Student: The target is dephospho-CoA kinase from Eubacteriales: MMQNNIKVLGITGGIGSGKSAVLRYISTKKGTYIVEADALAKSLMSCGTELYKDIVDAFGNDILCEDGSFDREKFGKIVFADSEKLKKLNSLVHPSVKNHIKGLIKEAKEGTLLNSRDEKISLFVIEAALLIEDGYKKICDKICYIYADRDIRIERLRDGRGYSKEKSISVMNSQKSDDFYKDNTEYLVDNSGDLERTKAYVDDMIMELFG

The starting minibinder is: DDDELYNLVLILYHLSDDEDEEEFIEFLESLFEEVDSEEFKEFLREKGYGDDPEDIKDFLDELVAYVYDD

Predicted structure:
């Protein structure tokens, strides 16, 4: 069987680090395929999907509106009230997302997955806020930490999301430390400065990943 | 577990027409108050939070930040 050689790169980083800008630049590279895990999870819970059916089987029709869509208030009440139901929900969602991603990687290796430019995949990218915590290290060849200076993150959160300095500090302090990310990743892209500096970090990383 | 609650918040976000982050947080606060679960209050205390409405909001701010991350 002919195999298409690919690299699987994980992308993660704290709030306000600018992951979207880095992903946008990576997407300009030939043969890239980018999966944002949150967006994938959403699509897998649409009516008619296997995950949707599994959730309905586990929780019953009480979580549904008449049209078959999920009733967010009923769903939330049932799951918030019972930690066993929360565990059940996660036992359905996490494997479904990971298995779908593994299927896409298999298609990429077989040369049957094409990106939006009709290119075969050489760089498969997985982005998630909780990438390491959700156990993606075994799926990725390497993981990149998107870093930004604390003061820069505070400014970006204020300008982009309207956070007060106090809220930004509170949220940033609730996330994993720089040391946690550095201990669990192979690459760091510093997105504190201008775009050309960030691009240089990305280009160096990609050269090393394929080198 | 943080990733378990994150997935629930993500699902509720995708089921919501609310575009405003603060309105979504208010929905979650209302949900927690109505459920009034001692189990979740104990979980919050184990994480180092109090269990009054302001403490619950601080915890929800943490979770919602991941959903609205850039």

How does it sit?

Tutor: Every structure and binding verdict here is computed from a modelled interface, and none is measured. Binder helix 1 lies along target D38, M45, R72, F80 and H94. Helix 2 covers target E73, K77 and F80, helix 4 reaches target K167 and Q175, and the tail meets target I15, K19 and S20.

Student: Suppose the binder carries L12W, L15H and F32Y. Does it become a poorer binder?

Tutor: Yes, it is predicted to be far poorer. Binder L12 rests against target R72, G76 and F80, while tryptophan loses G76. Binder H15 trades target R72 for M45, Y32 leaves target F80, and the pose shifts. Added bulk and polarity may suit this largely hydrophobic patch badly, though no single mutation can be blamed.

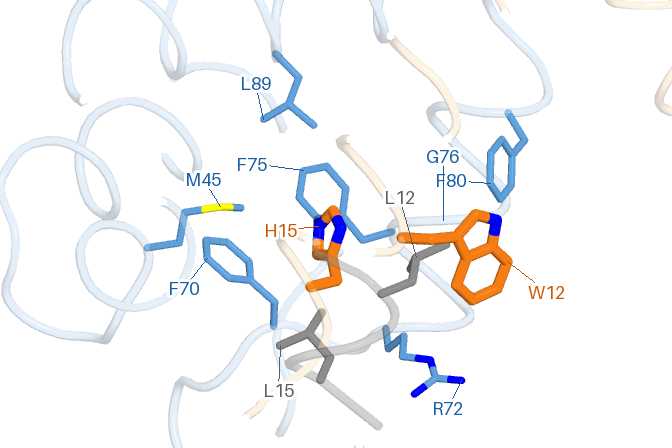
L12W and L15H near target M45, F70, R72 and F80, with old side chains gray, new ones orange and target residues blue. These views use one predicted model apiece and draw its polar contacts as dashes; the text goes by what most predictions agree on, which may be fewer bonds.

Student: Is the F24Y, L31D, E34Y variant worse at binding than the running best?

Tutor: Yes, far worse in the prediction, with no reliable pose from which to read new contacts. Beforehand, binder F24 only grazes target R72, L31 covers target G76, K77 and F80, and E34 forms a salt bridge with target K77. Putting a charge beside that aromatic ring and removing the bridge are plausible costs.

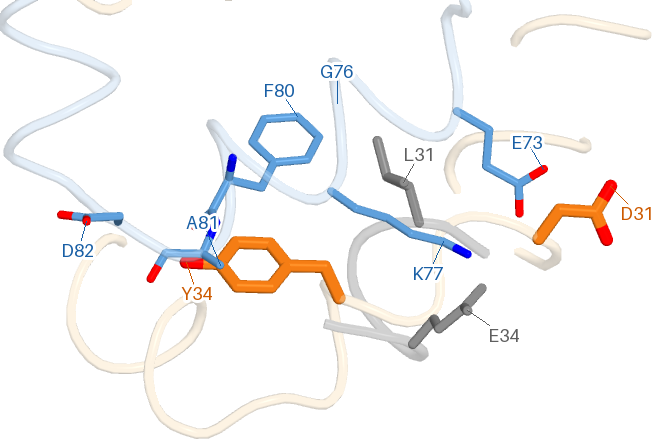
E34Y and L31D laid onto the earlier design's pose, near target G76, K77 and F80.

Student: Evaluate L8A with D69N: better binder, worse binder, or equivalent?

Tutor: Better, as modelled, so this becomes the running best. Binder N69 gives up aspartate's salt bridge to target K19 but hydrogen-bonds to target Q175 and the backbone of G13 and I15. A neutral amide can donate hydrogen bonds, which may suit this loop. The smaller binder A8 loses target V79 while keeping F80 and L86. The two effects cannot be separated.

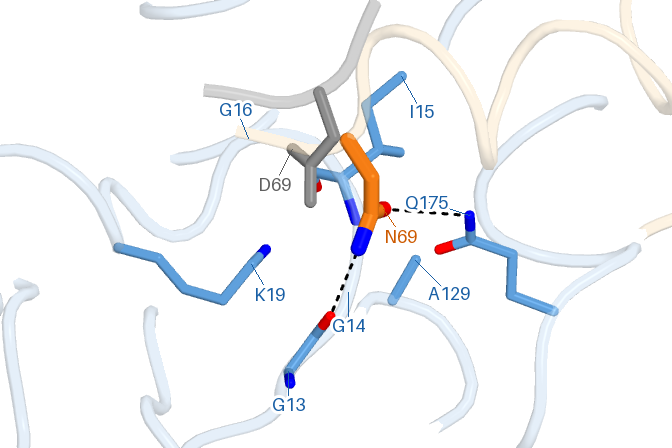
D69N beside target G13, I15, K19 and Q175.

Student: Suppose D3N, H14N and V35T are added. Does binding suffer?

Tutor: No, predicted binding improves, and all three carry forward. Binder D3 bridges to target K176 but sits near the acidic E133. Asparagine instead hydrogen-bonds to target D134 and the E133 backbone, so relief of repulsion may contribute. Binder N14 bonds to the backbone of target D38, and position 35 moves from target F80 and A81 to K77.

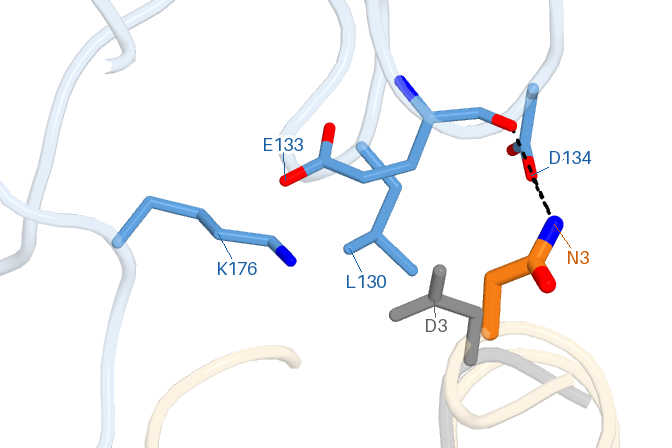
D3N near target E133, D134 and K176.

Student: Is the L31S, F40Y design worse than the running best?

Tutor: No, it is computed to be equivalent, and the running best stays. Binder S31 keeps target F80 but loses G76 and K77, while Y40 loses its hold on that same ring. Binder F32 picks up target F80, perhaps compensating. Leucine at binder position 31 therefore seems replaceable.

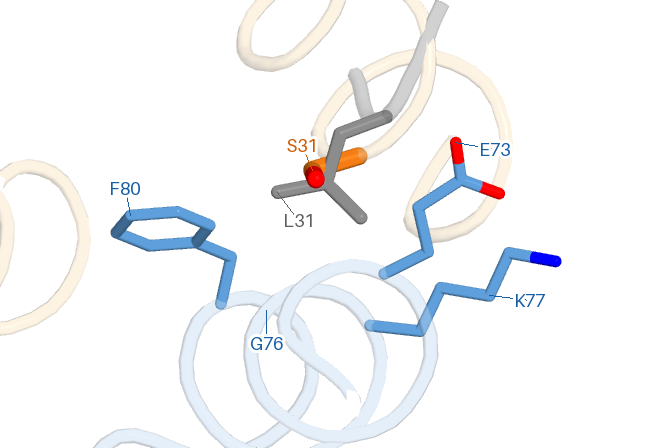
L31S beside target G76, K77 and F80.

Student: How do N3I, E4N and E21D rate: better, worse or equivalent?

Tutor: Far worse, by prediction. Binder E21 bridges to target R161 and K167 and hydrogen-bonds to Y163. Aspartate keeps only R161, probably because it is shorter. Binder I3 loses the hydrogen bonds to target E133 and D134, while N4 keeps a backbone bond to target N90. Several losses may add up.

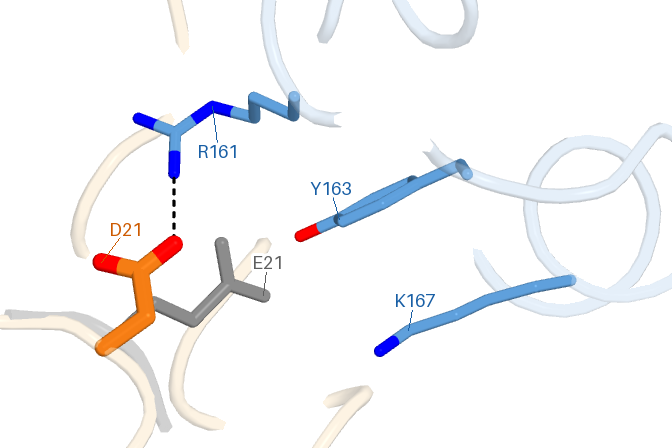
E21D near target R161, Y163 and K167.

Student: Suppose L12P and E19I are present. Is this a poorer binder?

Tutor: Yes, it is expected to be much poorer. Binder P12 loses target G76 and F80 and only brushes R72, and proline also tends to disrupt helices. Binder I19 still touches target R72 but cannot form glutamate's salt bridge.

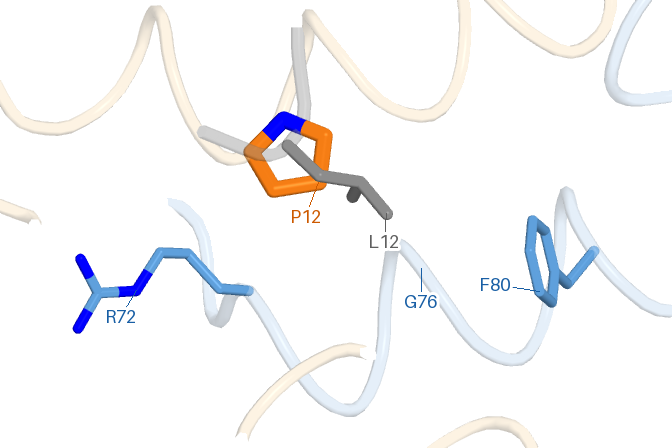
L12P beside target R72, G76 and F80.

Student: Is the N3T, E19G variant worse at binding?

Tutor: Yes, it is modelled as worse. Binder T3 hardly reaches target E133 and D134, where asparagine makes hydrogen bonds, and G19 has no side chain to pair with target R72. Either polar loss could matter.

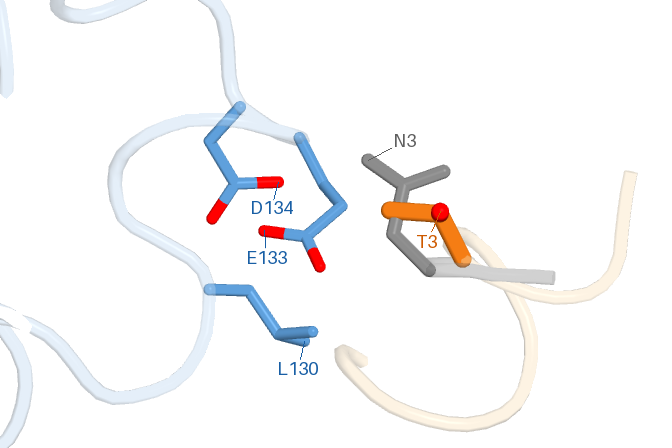
N3T near target L130, E133 and D134.

Student: Evaluate L15I, F27E and D61F: better, worse or equivalent?

Tutor: A worse binder, in the prediction. Binder I15 keeps target F70, R72 and F75 and adds M45, so its contacts show no obvious fault. Binder E27 gains a salt bridge to target R72, but puts negative charge beside E73 where a ring otherwise lies. Binder F61 spreads over target Y163 and V171 at the price of the K167 salt bridge. The charge changes may outweigh the added packing.

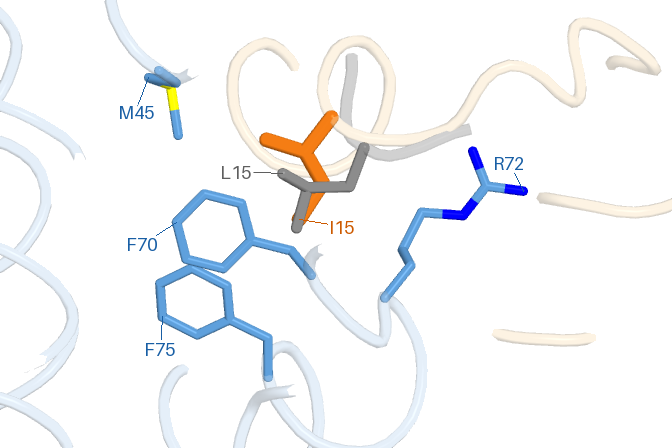
L15I among target M45, F70, R72 and F75.

Student: Suppose the mutations are I11V, E39K and A65L. Does binding weaken?

Tutor: Yes, predicted binding weakens, and the contacts don't clearly say why. Binder V11 still meets target M45, L89 and V93, though it may fill the space less well. Binder position 39 stays marginal, and L65 settles against target I15 and Q175. Elsewhere, binder E21 loses its bridge to target R161.

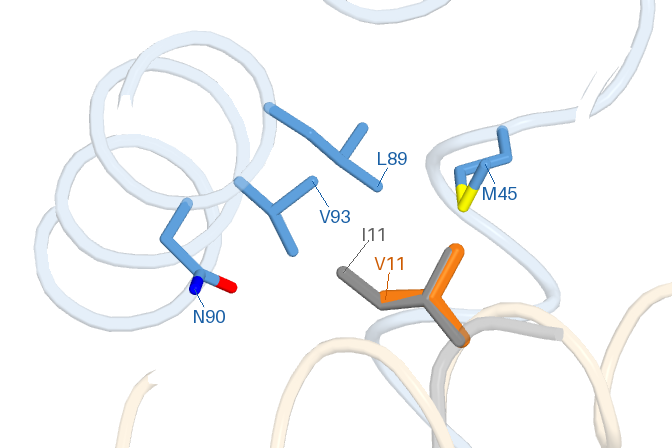
I11V among target M45, L89 and V93.

Student: Is the N7T, F27Q design worse than the running best?

Tutor: Yes, it is computed to be far worse. Binder N7 hydrogen-bonds to target H94 and D134, whereas threonine keeps only H94, and binder N3 lets go of target D134 too. Binder Q27 replaces packing against target R72 and E73 with a hydrogen bond to R72. Losing either the D134 link or the aromatic cover could be costly.

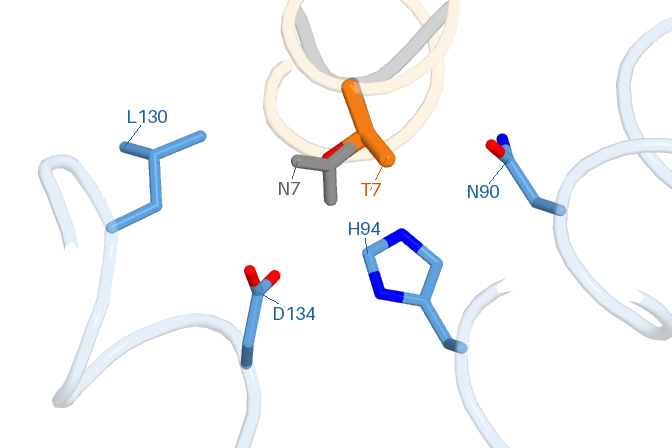
N7T near target N90, H94 and D134.

Student: What about N7R, L10I and Y68F: better, worse or equivalent?

Tutor: Better in predicted binding, and all three join the running best. Binder R7 lies along target N90 and H94 and forms a salt bridge with D134, a plausible fit for a long, positive side chain, although binder N3 loses its hydrogen bonds. Binder I10 stays against target D38, and F68 makes a backbone hydrogen bond to target R161 in place of tyrosine's packing. The credit belongs to the set.

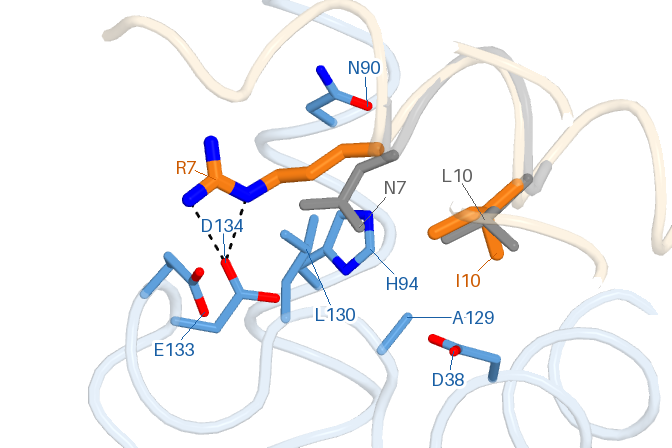
N7R and L10I near target D38, N90, H94 and D134.

Student: Suppose Y6I, S16G and F40L are introduced. Is the binder poorer?

Tutor: No, it is predicted to be about as good, and the running best is unchanged. Binder positions 6 and 40 only skim the target before and after. Binder G16 loses serine's contact with target R72 but keeps the backbone hydrogen bond to K42, which needs no binder side chain.

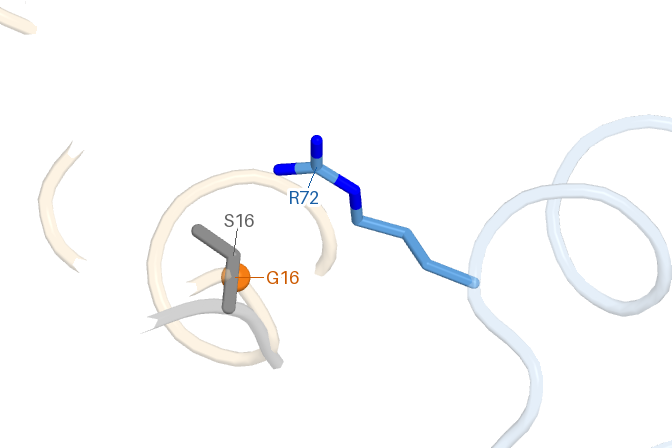
S16G beside target R72.

Student: Is the L60H, D61E, E62M variant worse at binding?

Tutor: Yes, it is modelled as worse, though the direct contacts don't explain it. Binder E61 keeps the bridge to target K167, and M62 still touches target S174. Binder position 60 has no lasting target contact either way, so histidine might instead disturb the binder's own fold.

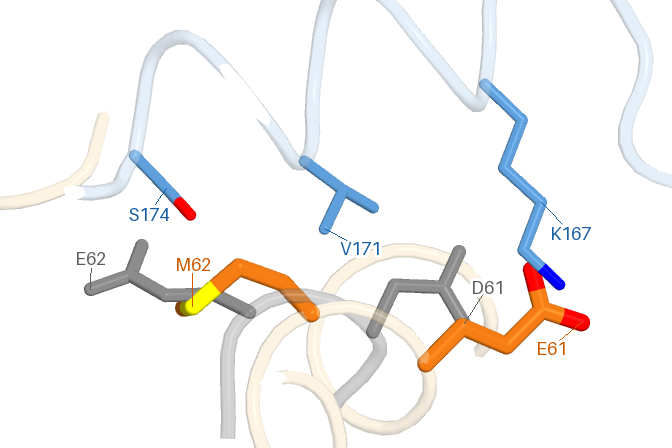
D61E and E62M near target K167, V171 and S174.

Student: Evaluate E19K, L31Y and E34Q: better, worse or equivalent?

Tutor: Worse, by prediction. Binder K19 and Q34 lose the salt bridges to target R72 and K77, respectively. Binder Y31 keeps target K77 and F80 and bonds to the A81 backbone, but loses G76. Removing acids that face basic target residues is a likely cost.

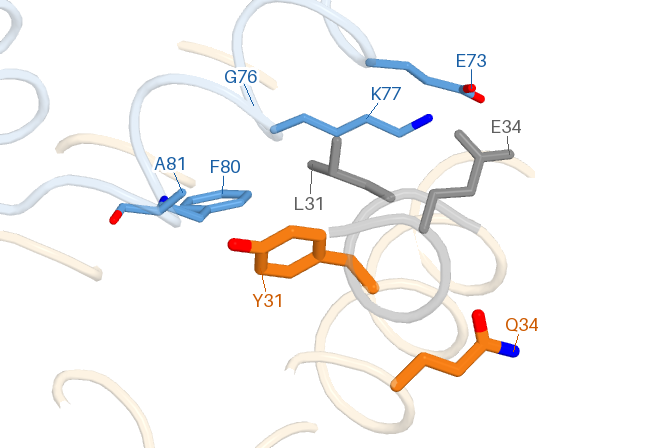
L31Y and E34Q beside target K77, F80 and A81.

Student: Suppose F27M and D70E are present. Does the binder become poorer?

Tutor: Yes, it is expected to be poorer. Binder D70 nests in the target loop from G16 to S20, hydrogen-bonding along its backbone. Glutamate keeps bonds to target G16, S17 and S20 but loses G18 and K19, suggesting that it is too long. Binder M27 retains target R72 and E73, yet may share the blame.

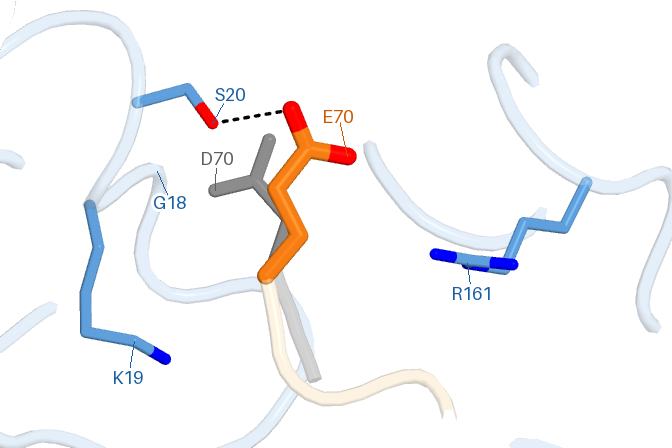
D70E beside target G18, K19 and S20.

Student: Which design is best overall?

Tutor: The one carrying D3N, N7R, L8A, L10I, H14N, V35T, Y68F and D69N. It is predicted to bind far better than the start, with a confidently modelled interface. Its sequence is: DDNELYRAVIILYNLSDDEDEEEFIEFLESLFEETDSEEFKEFLREKGYGDDPEDIKDFLDELVAYVFND

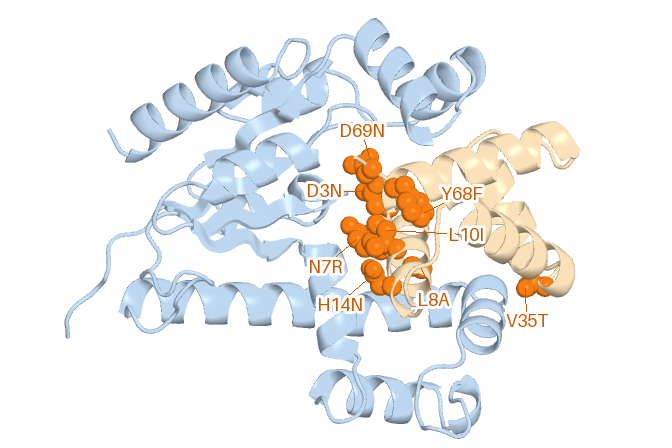
The final complex, with the target pale blue, the binder pale orange and side chains that differ from the start as orange spheres.

Student: What does this target want from a binder?

Tutor: The predictions favor an aliphatic face on helix 1, with binder I11 against target M45, L89 and V93, L12 against target G76 and F80, and L15 against target F70 and F75. Binder F27 adds aromatic cover over target R72 and E73.

Around that face, they favor complementary charges: binder R7 for target D134, and binder E19, E21, E34 and D61 for target R72, R161, K77 and K167, respectively. Neutral asparagine is favored at binder position 3, beside the target's acids, while the short, polar binder N69 and D70 fit the target's glycine-rich loop. Binder positions 6, 16 and 40 appear more tolerant, and 31 accepts serine.

Because the mutations come in groups, each individual lesson is an inference. Still, the predictions argue against tryptophan or proline at binder position 12, aspartate at 31, threonine at 7, removing the acids at 19 and 34, shortening E21 or lengthening D70.